Nanobody variants against a Chryseobacterium tetratricopeptide repeat protein

The target is a tetratricopeptide repeat protein from Chryseobacterium.

Target sequence: MNNITKRLENIKKLQAKRWENEEENWDEISELLINELDEILLIESENTVALINLGAIYSDLGENEKAMYCLKQALNLGSEDKNLYINLAIVMVGLGMHAEEYHEYLEIAEDKEEDPLTFKAYFDPQSH

Starting nanobody, numbered sequentially along the chain: QWQLVESGGGLVQAGGSLRLSCTASGFTFSNAVMGWYRQTAGNEREWVAFIIDEDFTEYADSVKGRFTISRDNAKNTVYLQMNSLKPEDTAVYYCAAAPEELRRGGHWGQGTPVTVSS

Computed backbone of the complex, before any changes:
Amino acid sequence: MNNITKRLENIKKLQAKRWENEEENWDEISELLINELDEILLIESENTVALINLGAIYSDLGENEKAMYCLKQALNLGSEDKNLYINLAIVMVGLGMHAEEYHEYLEIAEDKEEDPLTFKAYFDPQSH
Amino acid sequence: QWQLVESGGGLVQAGGSLRLSCTASGFTFSNAVMGWYRQTAGNEREWVAFIIDEDFTEYADSVKGRFTISRDNAKNTVYLQMNSLKPEDTAVYYCAAAPEELRRGGHWGQGTPVTVSS
């Protein structure tokens, strides 16, 4: 039986490496992360940690509509992870939505705890 | 092309304070989600704080209560006020903006180094 938790732990480690250094493998690592998260969702289609993290990756790629779809699925499944709400707000900013539409989620997030296996959408690093 | 320029780092005694600045050019600052990250040698870059809007801030547990992020939209600048500094805060600090369009993630600027001596 697959250890889904172990796979999610490895995904979080790989996510952190994606933002390290000036190495030019960001796109390749992003594709690997998406493939791994998709495989988890094929096994556990209602795994909210995987949905939240997949949403964060799509947000990082600028695929804001795909990110919103993933995060809304996690929301509809009842996730109360702080990172769900933070990532929703980040994606809504990226979609050009009005502040009053995402402020509700940020207020909710203030009272929530982070799941140790989810991650935030990262901000774009400085460009030179 | 848009640009973020970090400044304000340096050497400080434990218990001291520093204020980091990040000035943006080439994009509209007022609607961006802005944040700070830091990286120690040999470790993952870790998130420190972000600010959405004027008033919504979040902090990593390790800095909560000691660091304050703020922004001045008229100057296109985000700040990180770091108080009660500890040696474990030693890192290169990077400013970041939420991606509007990310074609190549993973490009970090030089950052601003902070060293906290014991």

All structures and effects on binding described here come from comparing computed models, and none is measured.

Q: In the starting binder, F56 in CDR2 rests against target L106, and A97 in CDR3 shares a backbone hydrogen bond with target D124. What do the replacements F56V and A97R do?

A: They are predicted to impair binding, so the starting design remains the current lead. The variant has no reliable modelled position on the target. Shrinking a hydrophobic side chain or crowding a backbone contact with arginine could each be responsible.

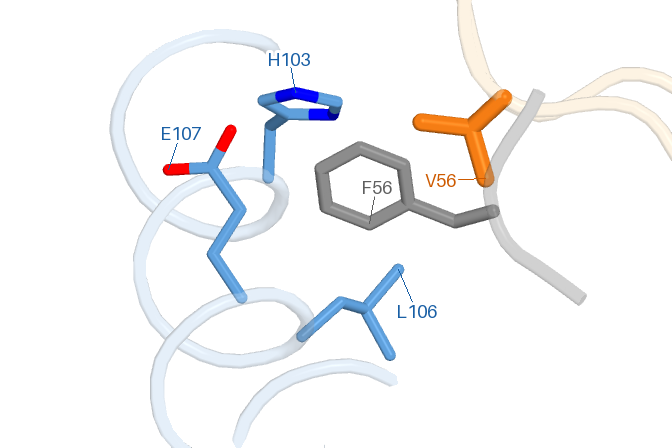
Binder F56V near target H103, L106 and E107, with the old side chain gray, the new one orange and target residues blue. Each close-up shows one of several predicted models, with close polar atoms joined by dashes; the text counts only contacts that most of the models share.

Q: F50 in CDR2 lies against target I86, K120 and F123, while G105 in CDR3 has no consistent partner. How does a design with F50L and G105W fare?

A: Binding is predicted to be impaired, and no dependable complex emerges. Leucine may cover the patch less well than an aromatic ring, or tryptophan may distort a loop that relies on glycine's flexibility.

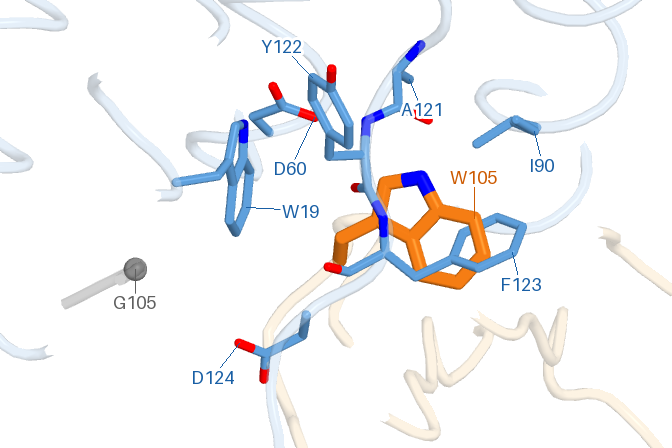
Binder G105W, overlaid on the earlier pose, with target W19, D60, F123 and D124 among the residues drawn.

Q: E58 in CDR2 forms a salt bridge with target K82, and L102 in CDR3 makes no lasting contact. What follows from E58R and L102V?

A: This pair is predicted to impair binding and is dropped. Its placement is too uncertain to assign contacts. Arginine facing a lysine would turn attraction into repulsion, a plausible cause, though L102V may contribute.

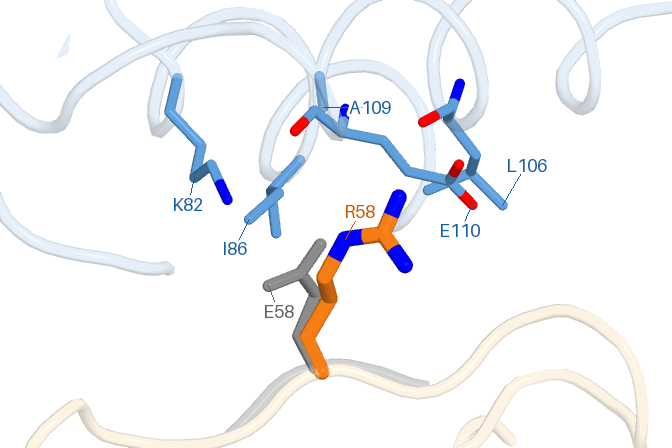
Binder E58R, overlaid on the earlier pose, near target K82, I86 and E110.

Q: G35 in CDR1 just grazes target F123, and binder G105 has no regular contact. What happens with G35E and G105H?

A: The prediction is impaired binding, with no trustworthy bound arrangement. Glutamate may force a charge against the target's nonpolar ring, and losing either glycine could strain the binder.

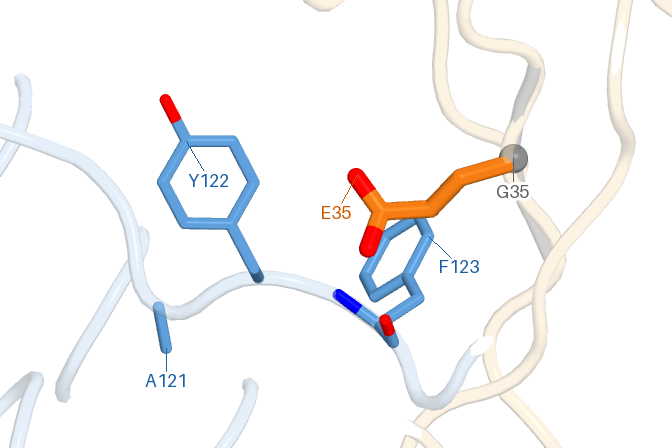
Binder G35E, overlaid on the earlier pose, beside target A121, Y122 and F123.

Q: P99 in CDR3 has no persistent contact with the target. What does P99S do?

A: It is predicted to improve binding, and this design becomes the current lead. Serine only brushes target V93 and G94, but the binder shifts. Its framework W108 trades a hydrogen bond to the backbone of target W19 for one to that of P125. Binder A97 loses its bond to target D124, and binder W2 leaves target Q126. Removing the rigid proline may let CDR3 settle more comfortably.

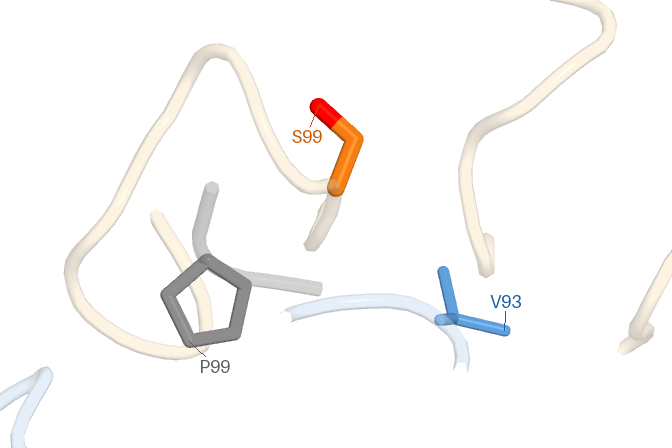
Binder P99S near target V93, with the old binder overlaid on the new pose.

Q: Binder E58 now touches target I86 as well as pairing with K82, and E100 in CDR3 lies against target G96. What comes of E58Y and E100F?

A: Together they are predicted to impair binding, and neither is kept. The complex cannot be modelled with confidence. Tyrosine cannot supply the salt bridge, which may explain the result, but its effect is not separated from that of E100F.

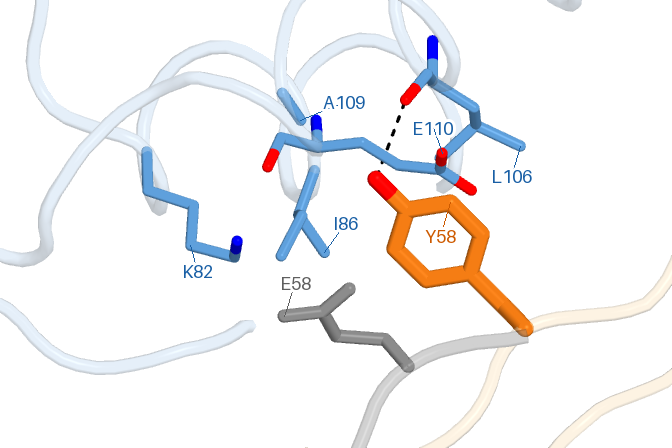
Binder E58Y with target K82, I86, L106, A109 and E110.

Q: N31 in CDR1 and A98 in CDR3 each make only glancing contact with target V93. How do N31E and A98K affect the design?

A: They are predicted to improve binding greatly, and both enter the current lead. Binder K98 lies along target I90 and F123 and hydrogen bonds to N64 and to both the side chain and backbone of S59. Binder E31 merely skims target V93 and H98. Elsewhere, binder Y37 and F56 gain packing, while D53 and W108 each lose a hydrogen bond. Lysine seems well suited to crossing a nonpolar surface and reaching polar partners beyond it, although the gain belongs to the pair.

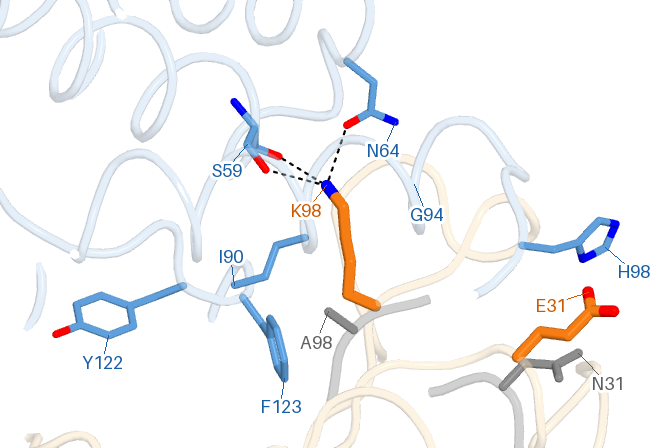
Binder A98K and N31E with target residues including S59, N64, I90, H98 and F123.

Q: D53 in CDR2 lightly touches target A99 and Y102, while binder E100 rests on target L95 and G96. What is the effect of D53G and E100S?

A: Binding is predicted to improve, making this the current lead. Binder G53 grazes target Y102, and S100 has faint contacts along target V93 to G96. These contacts do not explain the gain. Removing acidic groups from largely nonpolar surroundings may lower the cost of shedding water.

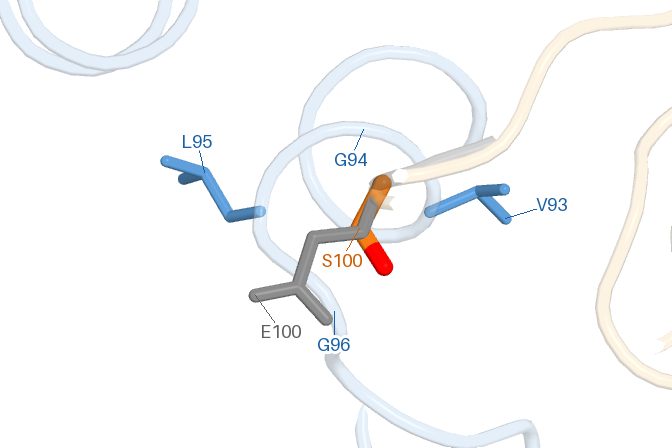
Binder E100S beside target V93, G94, L95 and G96.

Q: Binder S100 only skims the target stretch from V93 to G96. What does S100Y bring?

A: Predicted binding is essentially unchanged, so serine stays. Y100 makes a backbone hydrogen bond with target V93 and lies against G94, L95 and G96. The position appears to tolerate a large ring without profiting from the added contact.

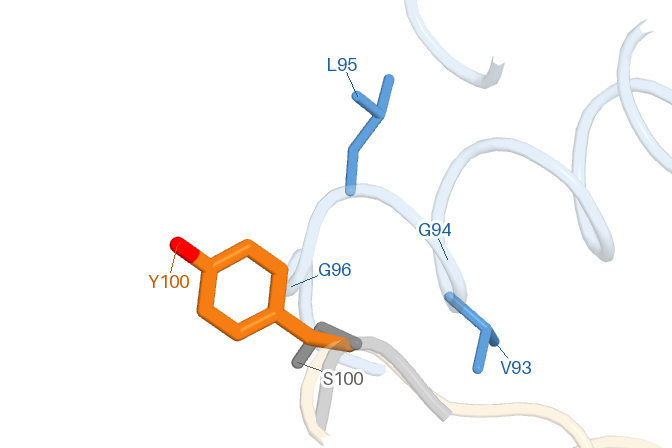
Binder S100Y beside target V93, G94, L95 and G96.

Q: A32 in CDR1 is in marginal contact with target V93, as binder G53 is with target Y102. How do A32I and G53L fare?

A: They are predicted to impair binding and are set aside. Binder I32 still hardly reaches target V93, while L53 meets target A99, Y102, H103 and L106. Binder R103 gains a salt bridge with target E65, but binder I52 loses target Y102. Leucine may displace its neighbour, or isoleucine may crowd CDR1.

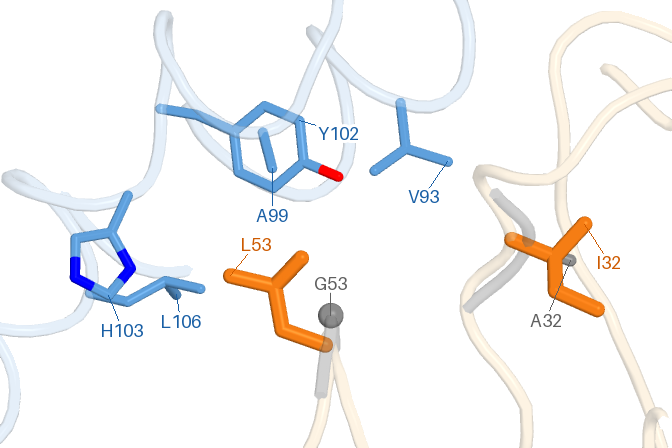
Binder G53L and A32I with target V93, A99, Y102, H103 and L106.

Q: V33 in CDR1 sits against target V93 and F123. What happens with V33F?

A: This single replacement is predicted to impair binding severely. The ring touches target I90 and F123 but gives up V93. Binder F50 loses target I90 and binder R104 loses its packing against target D124, although binder W47 gains a hydrogen bond to target Y122. The ring is probably too bulky to fit without disturbing nearby contacts.

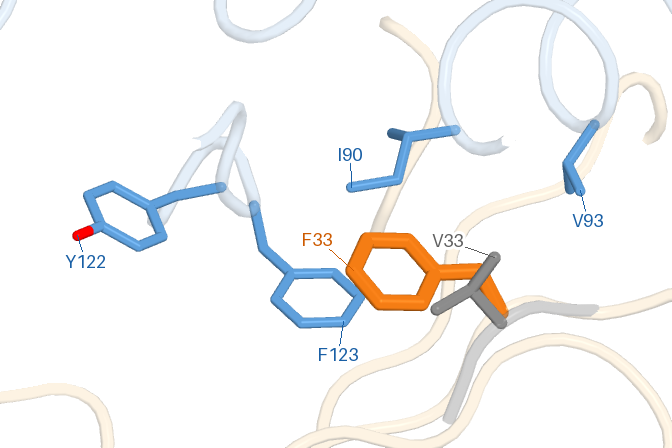
Binder V33F among target I90, V93, Y122 and F123.

Q: M34 in CDR1 scarcely reaches target F123, whereas binder F56 now spans target I86, L106, A109 and E110. What do M34R and F56L do?

A: Binding is predicted to be strongly impaired. Binder L56 retains only target L106, and R34 remains peripheral. Other contacts rearrange, with binder E31 losing a hydrogen bond to target H98. Reduced coverage of the target helices is one likely cause. Position 34 also usually points into the nanobody core, where a charge would fit poorly.

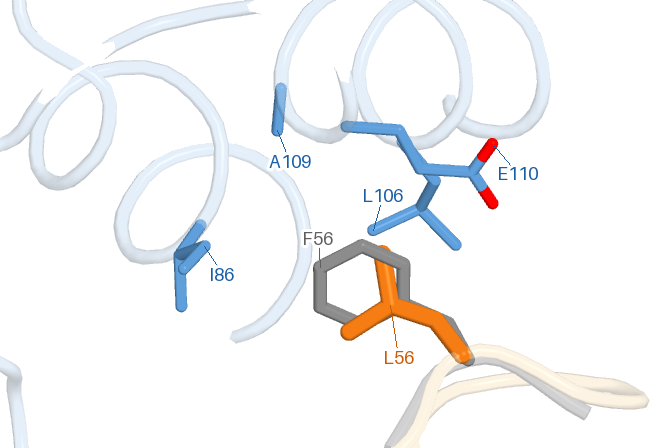
Binder F56L with target I86, L106, A109 and E110.

Q: The current lead still has V33 against target V93 and F123. How does V33I compare?

A: It is predicted to leave binding about the same, and valine is retained. Isoleucine keeps both contacts and adds target I90. The site seems to have room for one extra carbon on a branched, nonpolar side chain.

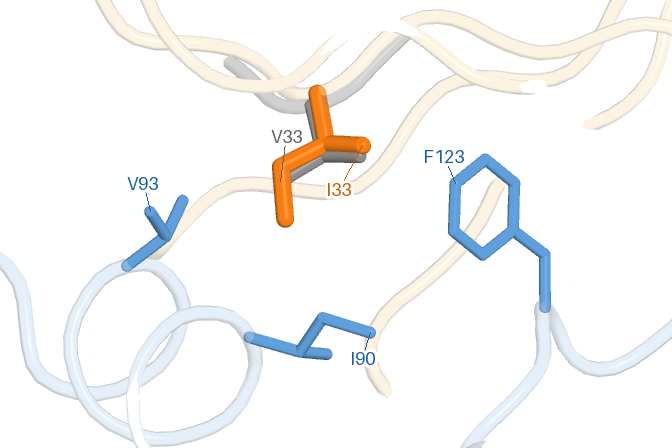
Binder V33I among target I90, V93 and F123.

Q: I52 in CDR2 nestles among target A89, I90, Y102 and L106, and binder F56 covers target I86, L106, A109 and E110. What results from I52V and F56W?

A: The pair is predicted to impair binding sharply. Valine no longer reaches target A89 or I90. Tryptophan hydrogen bonds to target E110 and the backbone of L106 but loses A109, and binder Y37 and E58 also lose packing. The new bonds apparently cannot make up for a poorer hydrophobic fit, to which either replacement could contribute.

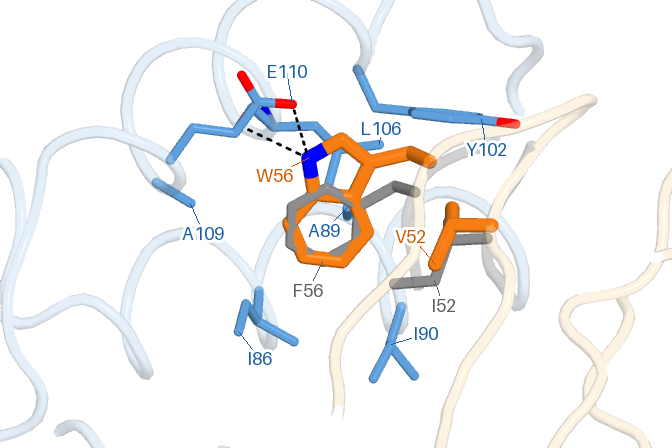
Binder F56W and I52V with target residues including A89, I90, L106 and E110.

Q: Binder S99 makes only light contact with target V93 and G94. What does S99F change?

A: Predicted binding holds roughly level, so the current lead stands. Phenylalanine just brushes target V93, while binder R104 and H107 lose packing against target D124 and S127, respectively. Similar results for such different side chains suggest that the earlier gain here comes from removing proline.

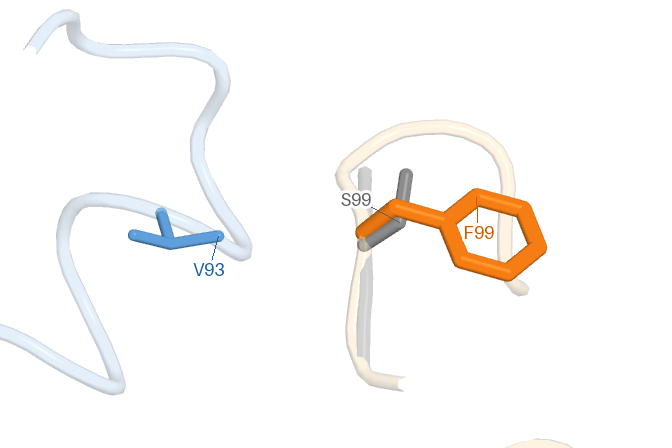
Binder S99F near target V93.

Q: Binder V33 contacts target V93 and F123, and binder I52 contacts target A89, I90, Y102 and L106. What about V33E with I52V?

A: A large impairment of binding is predicted. Glutamate keeps only target F123, and valine only target Y102 and L106. Binder E31 loses its bond to target H98, and framework Y37 and R45 lose packing against target W19. A buried charge and a gap left by the shorter side chain are both plausible causes. Both designs containing I52V fare much worse, but it is never tested alone.

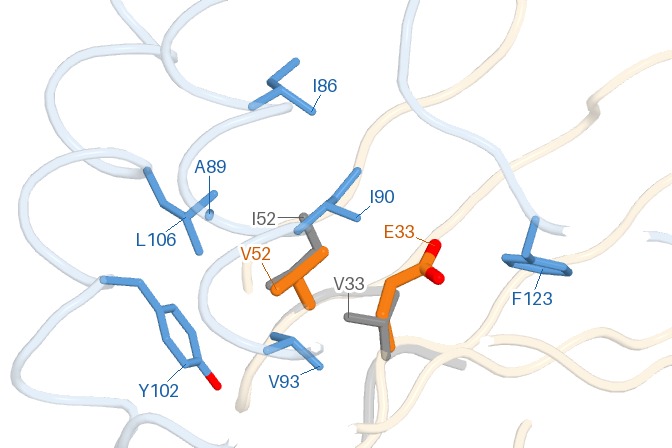
Binder I52V and V33E with target residues including A89, I90, V93 and F123.

Q: Binder A32 grazes target V93. Binder E58 forms salt bridges with target K82 and K120, touches I86 and lies near the like-charged E114. How do A32S and E58L turn out?

A: They are predicted to impair binding and are not carried forward. Serine has the same faint contact as alanine, while leucine keeps only target I86. Binder F50 moves off target I86 and gains F123, and binder F56 loses target A109. The missing salt bridges are the likeliest cause, consistent with the arginine and tyrosine variants at 58, though each includes a second replacement.

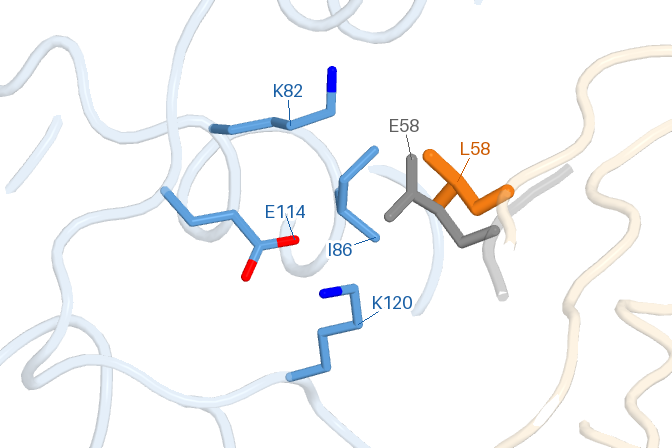
Binder E58L with target K82, I86, E114 and K120.

The best design overall carries N31E, D53G, A98K, P99S and E100S, which together are predicted to improve binding greatly over the start.

Final sequence: QWQLVESGGGLVQAGGSLRLSCTASGFTFSEAVMGWYRQTAGNEREWVAFIIGEDFTEYADSVKGRFTISRDNAKNTVYLQMNSLKPEDTAVYYCAAKSSELRRGGHWGQGTPVTVSS

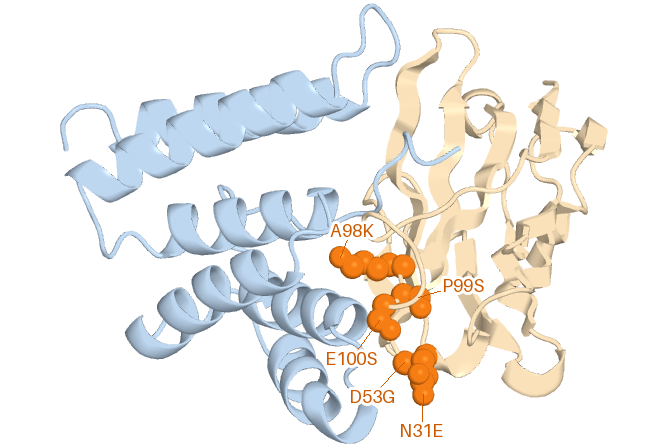
The whole final complex, with the target pale blue, the binder pale orange and side chains that differ from the start as orange spheres.

The predictions favor a binder that closely fits the target's hydrophobic surface around I86, I90, V93, L106 and F123. That means valine or isoleucine at binder position 33 and, judging from paired replacements, isoleucine at 52 and phenylalanine at 50 and 56. Beside this patch they favor an acid at 58, facing target K82 and K120, and a lysine at 98, reaching target S59 and N64, accompanied by binder E31 near target H98. Framework Y37, R45, W47 and W108 extend the modelled interface, and binder R104 pairs with target D27 and D124, though none of these is varied.

Small, uncharged residues suffice at binder positions 53, 99 and 100, where added bulk brings no predicted benefit. The predictions argue against proline at 99 and phenylalanine at 33. Less directly, they discourage charges at 33 to 35, smaller side chains at 50, 52 or 56, tryptophan at 56, and giving up the acid at 58.